A phenylalanine on a helix, with glutamates a turn away on either side, marks this site on exodeoxyribonuclease VIII from Salmonella enterica. The binder is an antibody Fv, numbered sequentially along each chain.

The target: MDTEKTKSLDTGTAFHCRVLEPEEFSKRFIIAPEFNRRTSAGKEEEKTFLEECARTGITVLTAEEGRKIEFMYQSVMALTECIAGEVDQ

The starting heavy and light chains: VH: EVQLVQSGAEVKKPGSSVKVSCKASGGTFRISAYSWVRQAPGQGLEWMGAIILIFGTINYAQKFQGRVTITADESTSTAYMELSSLRSEDTAVYYCARQFPARFYIEYWGQGTLVTVSS VL: NFMLTQPHSVSESPGKTVTISCTRSSGSIGKMGVQWYQQRPGSAPTTVIYEDDKRPSGVPDRFSGSIDSSSNSASLTISGLKTEDEADYYCQSFDVKARSLVFGGGTKLTVL

Folding the sequences together gives this model.
């Protein structure tokens, strides 16, 4: 199974949702914080967070994926403002 | 297994401030959202704001912006709500409530704290 | 910025079925989920329905929730009414733009 394909598809789906359906994005996706895996507390926080996400069916995006999505979103919003003039955020 | 225990009832004079505490036990404190909801006598539930520690975010209802301050102390697993410039219409039971940050429903309610504002 | 509107009160006899409505003023009712809370006199609220139609552990299956997109409303249905069901009931949803929980005005259920 191609892990990069699965990851790339999830990121693309999340970006599309972020731009076009912001309420649905909030319902379907969560951007995880960076966890400190070097401490017992950080490991337990990560475990609990991921278990709750799995229980509720929310798609977890890594902090890196979240930064990529936000960068792409801001780029689209800047282009939209340039072409159409002022666009409310 | 999750419990939210709030500080005791308070009587306050108009113009003063009140700070209500909410000690959480069970689960991991940082990965939860803590909302504050009040209920005036004979009235409905009114959301005041929430803090989400793991994301470092605080949201206030517009009605309370400027008068309410929500904080948390991770070392004691305690959330706080402070309401300033108290008026008689701020007489209410104040609830803390715990929810998972990605879910928009309350899982656990504190027992409530009666704040009475009178001269 | 939307409102959730509930009837002020409803009443029904023990053993019967009651439905409490919750109508959203703008935007789609079920998009962010609808919760129902029960509050008995002198007590904190407790969750009886979350995410439209799900019951927390310990809530009897005679409590059910539903969404009606055509009327832009949610409903809490309580069948086999018992006297201990006499309480105030609140619906709640989430406003994404305001990043806030929105409560309905509440419905007093009387079991006669």
């Amino acid at each position: 199974m191609d892990t990069e394909k699965t990851k790339s598809l999830d990121t693309g789906t999340a970006f599309h949702c972020r731009v076009l359906e912001p309420e649905e994005f909030s319902k379907r996706f969560i951007i995880a914080p960076e966890f400190n895996r070097r401490t017992s507390a950080g490991k337990e926080e990560e475990k609990t967070f991921l278990e709750e996400c799995a229980r509720t069916g929310i798609t977890v995006l890594t902090a890196e994926e979240g930064r990529k999505i936000e960068f792409m979103y801001q780029s689209v919003m800047a282009l939209t403002e340039c072409i159409a003039g002022e666009v409310d955020q | 297994e999750v419990q939210l225990v709030q500080s005791g009832a308070e009587v306050k004079k108009p113009g003063s401030s009140v700070k209500v505490s909410c000690k959480a036990s069970g689960g991991t404190f940082r990965i939860s959202a803590y909302s504050w909801v009040r209920q005036a006598p004979g009235q409905g539930l009114e959301w005041m704001g929430a803090i989400i520690l793991i994301f470092g975010t605080i949201n206030y209802a517009q009605k309370f912006q400027g008068r309410v301050t929500i904080t948390a102390d991770e070392s004691t697993s305690t959330a706080y709500m402070e309401l300033s410039s108290l008026r008689s219409e701020d007489t209410a039971v104040y609830y803390c409530a715990r929810q998972f940050p990605a879910r928009f429903y309350i899982e656990y309610w504190g027992q409530g704290t009666l704040v009475t504002v009178s001269s | 910025n939307f409102m959730l509107t509930q009837p002020h009160s409803v009443s029904e006899s023990p053993g019967k079925t009651v439905t409490i409505s919750c109508t959203r003023s703008s935007g789609s009712i079920g998009k962010m989920g609808v919760q129902w809370y029960q509050q008995r006199p002198g007590s904190a609220p407790t969750t009886v329905i979350y995410e439209d139609d799900k019951r927390p552990s310990g809530v009897p299956d005679r409590f059910s929730g539903s969404i009606d997109s055509s009327s832009n409303s949610a409903s809490l249905t309580i069948s086999g009414l018992k006297t201990e069901d006499e309480a105030d009931y609140y619906c709640q949803s989430f406003d994404v733009k305001a990043r806030s929980l929105v409560f309905g005005g509440g419905t007093k259920l009387t079991v006669l």

Every structure and binding effect here is a computed estimate, not a measurement. Each candidate makes one swap in the parent sequence, the best design so far.

Would light S28N hurt how this binder sticks to the target? No, it likely has no real effect. Neither serine nor asparagine at this CDR-L1 position keeps in contact with the target. Serine stays.

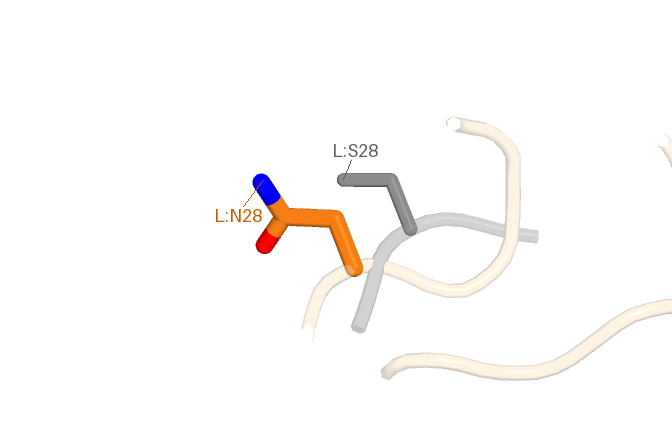
Light S28N, old side chain gray and new orange, with no target residue near enough to appear in blue. These views use one predicted model apiece and draw its polar contacts as dashes; the discussion ignores those that don't recur across predictions.

In which direction does heavy F100L push binding? Downward, by prediction. Heavy Phe100 in CDR-H3 rests against target Phe49, Glu52 and Cys53. Leucine cannot be placed reliably, so its contacts are unknown, but this helical face plausibly needs the broad aromatic ring.

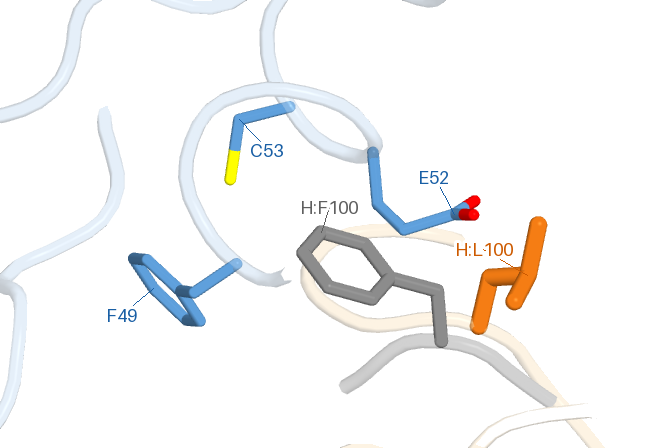
Heavy F100L with target Phe49, Glu52 and Cys53.

Is heavy S32Y better, worse or the same as the parent sequence for binding? Far better, as modelled. Serine at this CDR-H1 position makes no lasting contact, whereas tyrosine reaches target Glu52, and heavy Thr28 also settles against target Thr48. The larger side chain probably fills empty space beside the helix. The swap is carried forward.

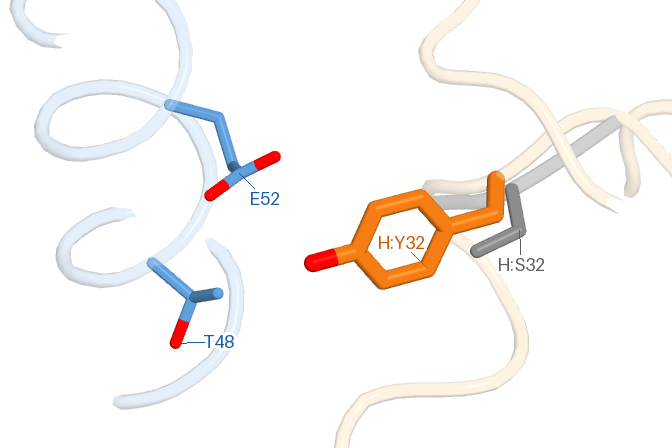
Heavy S32Y with target Thr48 and Glu52.

Would light M32R hurt binding? Yes, it is predicted to. Methionine in CDR-L1 lies against target Glu23, while arginine forms a salt bridge with it and a hydrogen bond to target Ser26. However, light Lys31 loses its backbone hydrogen bond to target Lys27, and the heavy chain loses contacts with target Ile30 and Ile58. Those losses may outweigh the attractive charge pair.

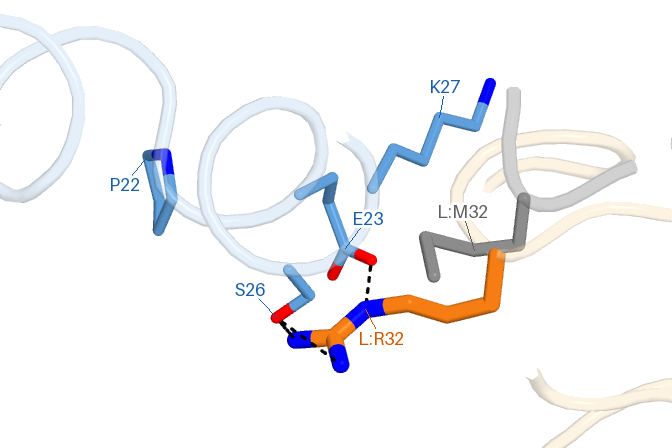
Light M32R with target Pro22, Glu23, Ser26 and Lys27.

Which way does light S28N push binding with heavy Tyr32 in place? Nowhere; it is expected to stay put. Again neither side chain engages the target, and serine remains.

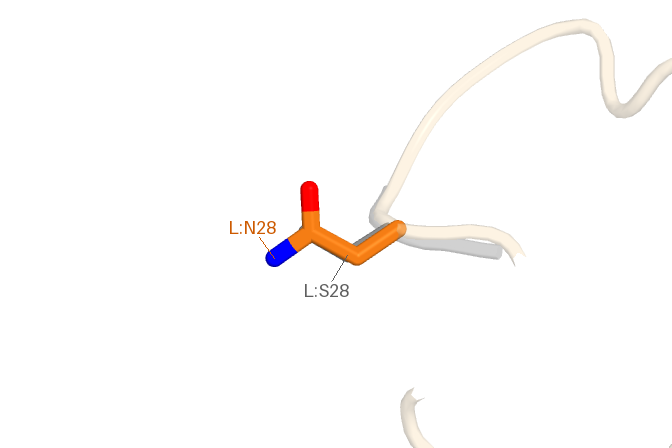
Light S28N, with no target residue close enough to draw.

Does heavy L53P bind better, worse or the same? Better, the prediction says. Neither residue at this CDR-H2 position holds a target contact, so proline may act by restricting the loop's shape. Nearby, heavy Phe55 shifts from target Ile30 to target Ile31. Target Glu52 gains a salt bridge and a hydrogen bond to its backbone from heavy Arg103, and no longer sits near the like charge of heavy Glu107. Proline joins the parent sequence.

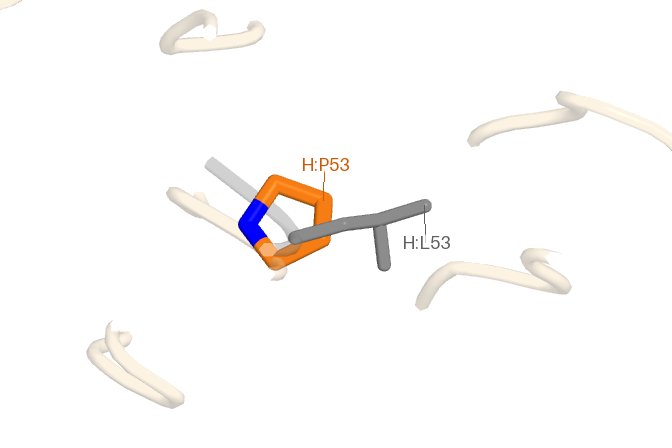
Heavy L53P, with no target residue close enough to draw.

Would light K31N weaken the binder's hold? Yes, it is expected to. Asparagine keeps lysine's contact with target Glu23 and backbone hydrogen bond to target Lys27, and even adds a hydrogen bond to that glutamate. The contacts do not explain the decline, though losing a positive charge beside an acidic patch might.

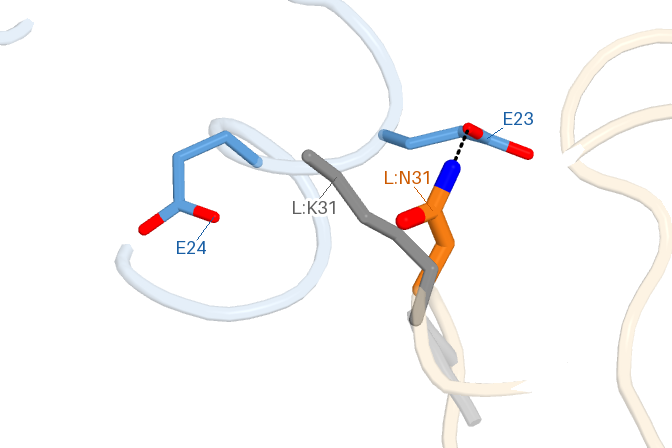
Light K31N with target Glu23 and Glu24.

In which direction does heavy A102M move binding? Sharply downward, as computed. Alanine in CDR-H3 tucks against target Ile58, while methionine lies against target Ser26 and Ile30 instead. Heavy Arg103 loses its bonds to target Glu52, which has heavy Glu107 close again. The extra bulk seems to unseat the loop.

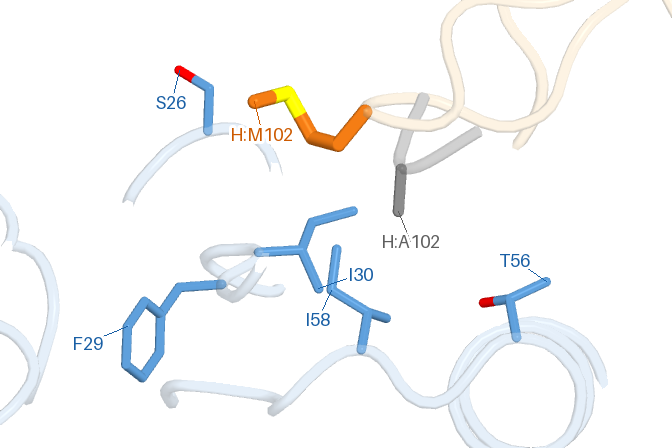
Heavy A102M with target Ser26, Ile30 and Ile58.

Is the heavy T28K candidate better, worse or the same? Worse, by prediction. Threonine in CDR-H1 touches target Glu45 and Thr48. Lysine keeps the latter but trades the former for target Glu44, forming no salt bridge. A long, flexible side chain may simply fit this helix less well.

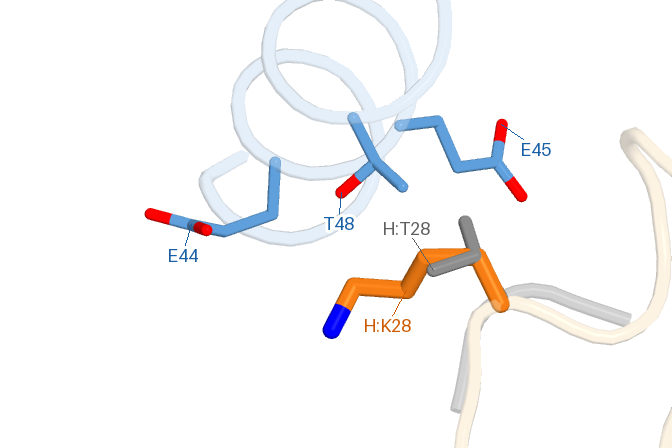
Heavy T28K with target Glu44, Glu45 and Thr48.

Would heavy F100V hurt binding? Yes, and the predicted loss is large. The ring now contacts target Ile30 as well as Phe49, Glu52 and Cys53, whereas valine's placement is uncertain. As with leucine, a smaller hydrophobic group appears unable to replace it.

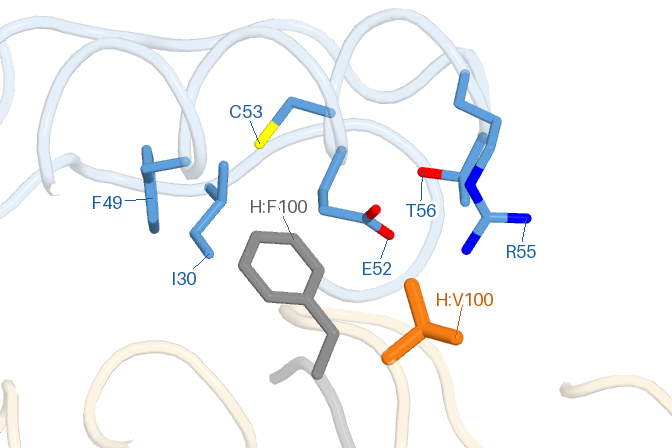
Heavy F100V with target Ile30, Phe49, Glu52 and Cys53.

Where does heavy F55Y push binding? Nowhere much, as modelled. Phenylalanine in CDR-H2 covers target Ile31, Ala32, Pro33 and Phe49. Tyrosine hydrogen-bonds to the backbone of target Ile31 but lets go of target Ala32 and Phe49. Gain and loss apparently cancel, and phenylalanine stays.

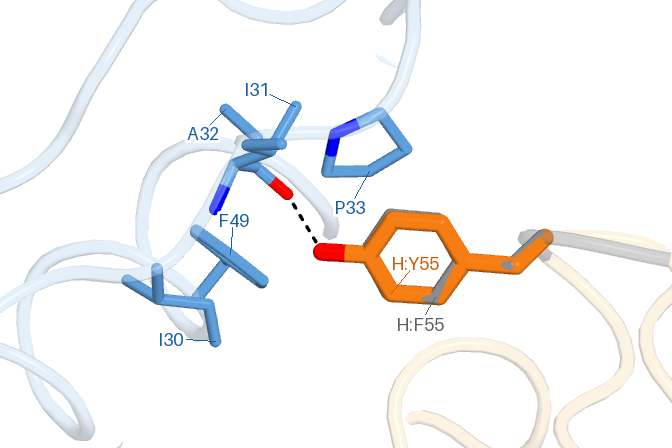
Heavy F55Y with target Ile31, Ala32, Pro33 and Phe49.

Is heavy A102V better, worse or level with the parent sequence? It is predicted to be worse. Valine keeps alanine's contact with target Ile58 and adds target Ile30, but heavy Thr28 comes away from target Thr48. Taken with methionine, this suggests there is little room to grow here.

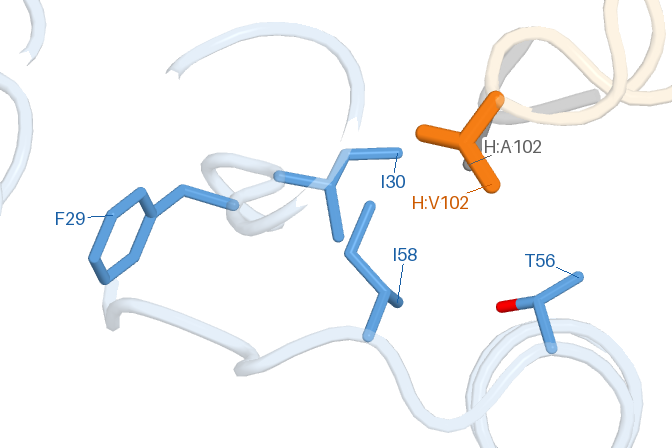
Heavy A102V with target Phe29, Ile30, Thr56 and Ile58.

Would heavy T28S loosen the binder's grip? No, little effect is expected. Serine gives up threonine's contact with target Glu45 but stays against target Thr48 and hydrogen-bonds to it. Either small hydroxyl residue seems to suit this spot better than lysine. Threonine is kept.

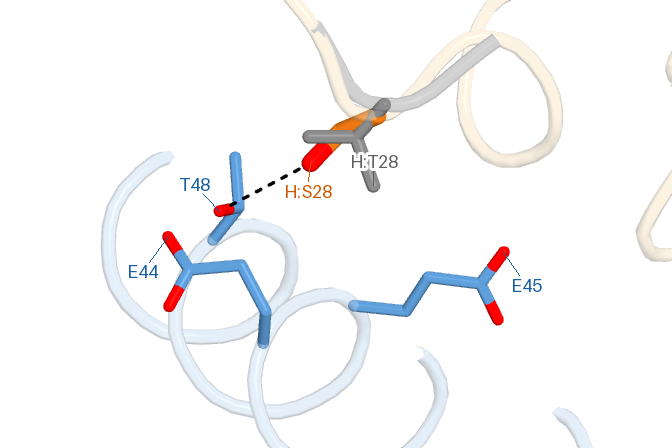
Heavy T28S with target Glu44, Glu45 and Thr48.

In which direction does heavy I54F push binding? Steeply downward, by prediction. Both side chains at this CDR-H2 position meet target Pro33 and Phe35. With the ring, however, heavy Ile31 leaves target Glu45, heavy Arg103 loses its hydrogen bond to target Thr56, and heavy Glu107 nears target Glu52. Accommodating the bulk probably shifts the other loops.

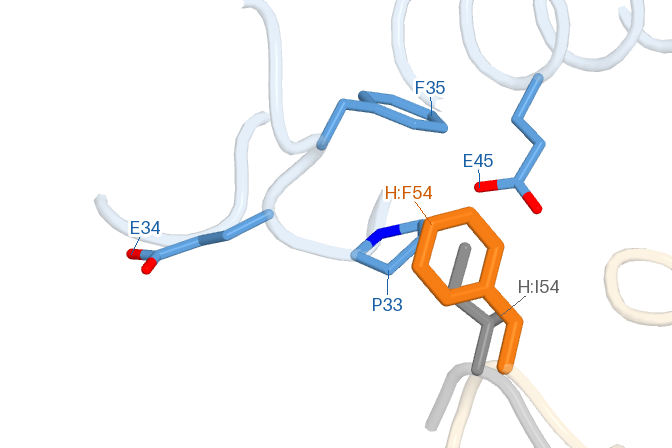
Heavy I54F with target Pro33, Phe35 and Glu45.

Does light M32E bind better, worse or the same? Far worse, as computed. Methionine's packing against target Glu23 and Lys27 gives way to a negative charge beside that glutamate. Heavy Ala102 also leaves target Ile58, and heavy Arg103 abandons target Glu52 for other partners. Repulsion likely contributes, but since arginine also falls short, uncharged packing seems to matter too.

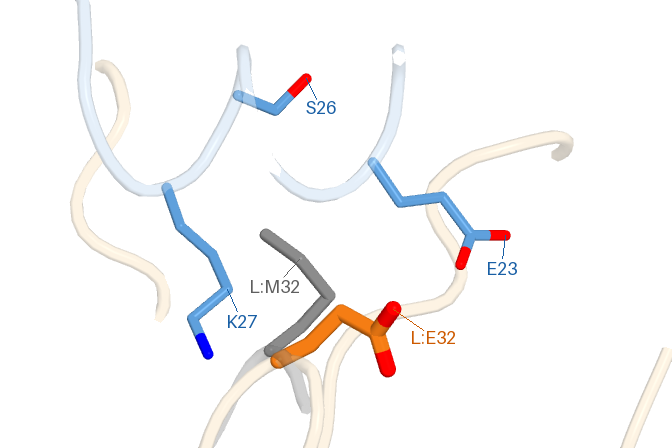
Light M32E with target Glu23, Ser26 and Lys27.

The best candidate overall carries heavy S32Y and L53P: VH: EVQLVQSGAEVKKPGSSVKVSCKASGGTFRIYAYSWVRQAPGQGLEWMGAIIPIFGTINYAQKFQGRVTITADESTSTAYMELSSLRSEDTAVYYCARQFPARFYIEYWGQGTLVTVSS VL: NFMLTQPHSVSESPGKTVTISCTRSSGSIGKMGVQWYQQRPGSAPTTVIYEDDKRPSGVPDRFSGSIDSSSNSASLTISGLKTEDEADYYCQSFDVKARSLVFGGGTKLTVL

It is predicted to bind far better than the start, with moderate confidence in the modelled interface.

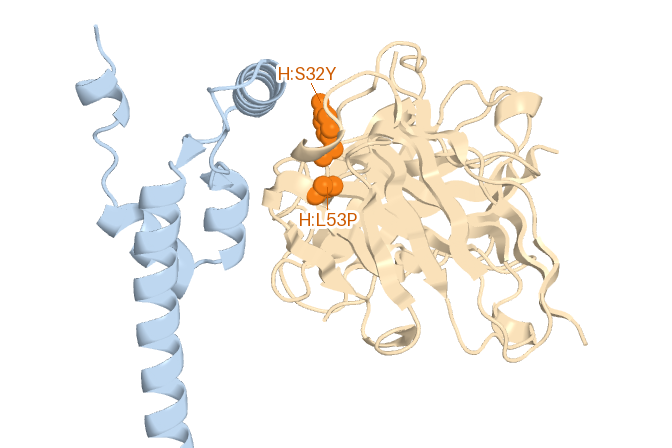
The final complex, target pale blue and binder pale orange, with heavy S32Y and L53P as orange spheres.

For this target, the predictions favor aromatic residues along the helix bearing Phe49 and Glu52: phenylalanine at heavy 100 and tyrosine at heavy 32, with heavy Arg103 pairing with the glutamate. Around target Pro33 they favor isoleucine at heavy 54 and phenylalanine or tyrosine at heavy 55, supported by proline at heavy 53. Heavy 28 suits threonine or serine, heavy 102 suits alanine, and target Glu23 is best met by light Lys31 and Met32. They argue against shrinking heavy 100, enlarging heavy 54 or 102, placing lysine at heavy 28, and putting either charge at light 32, even when a swap offers a new contact.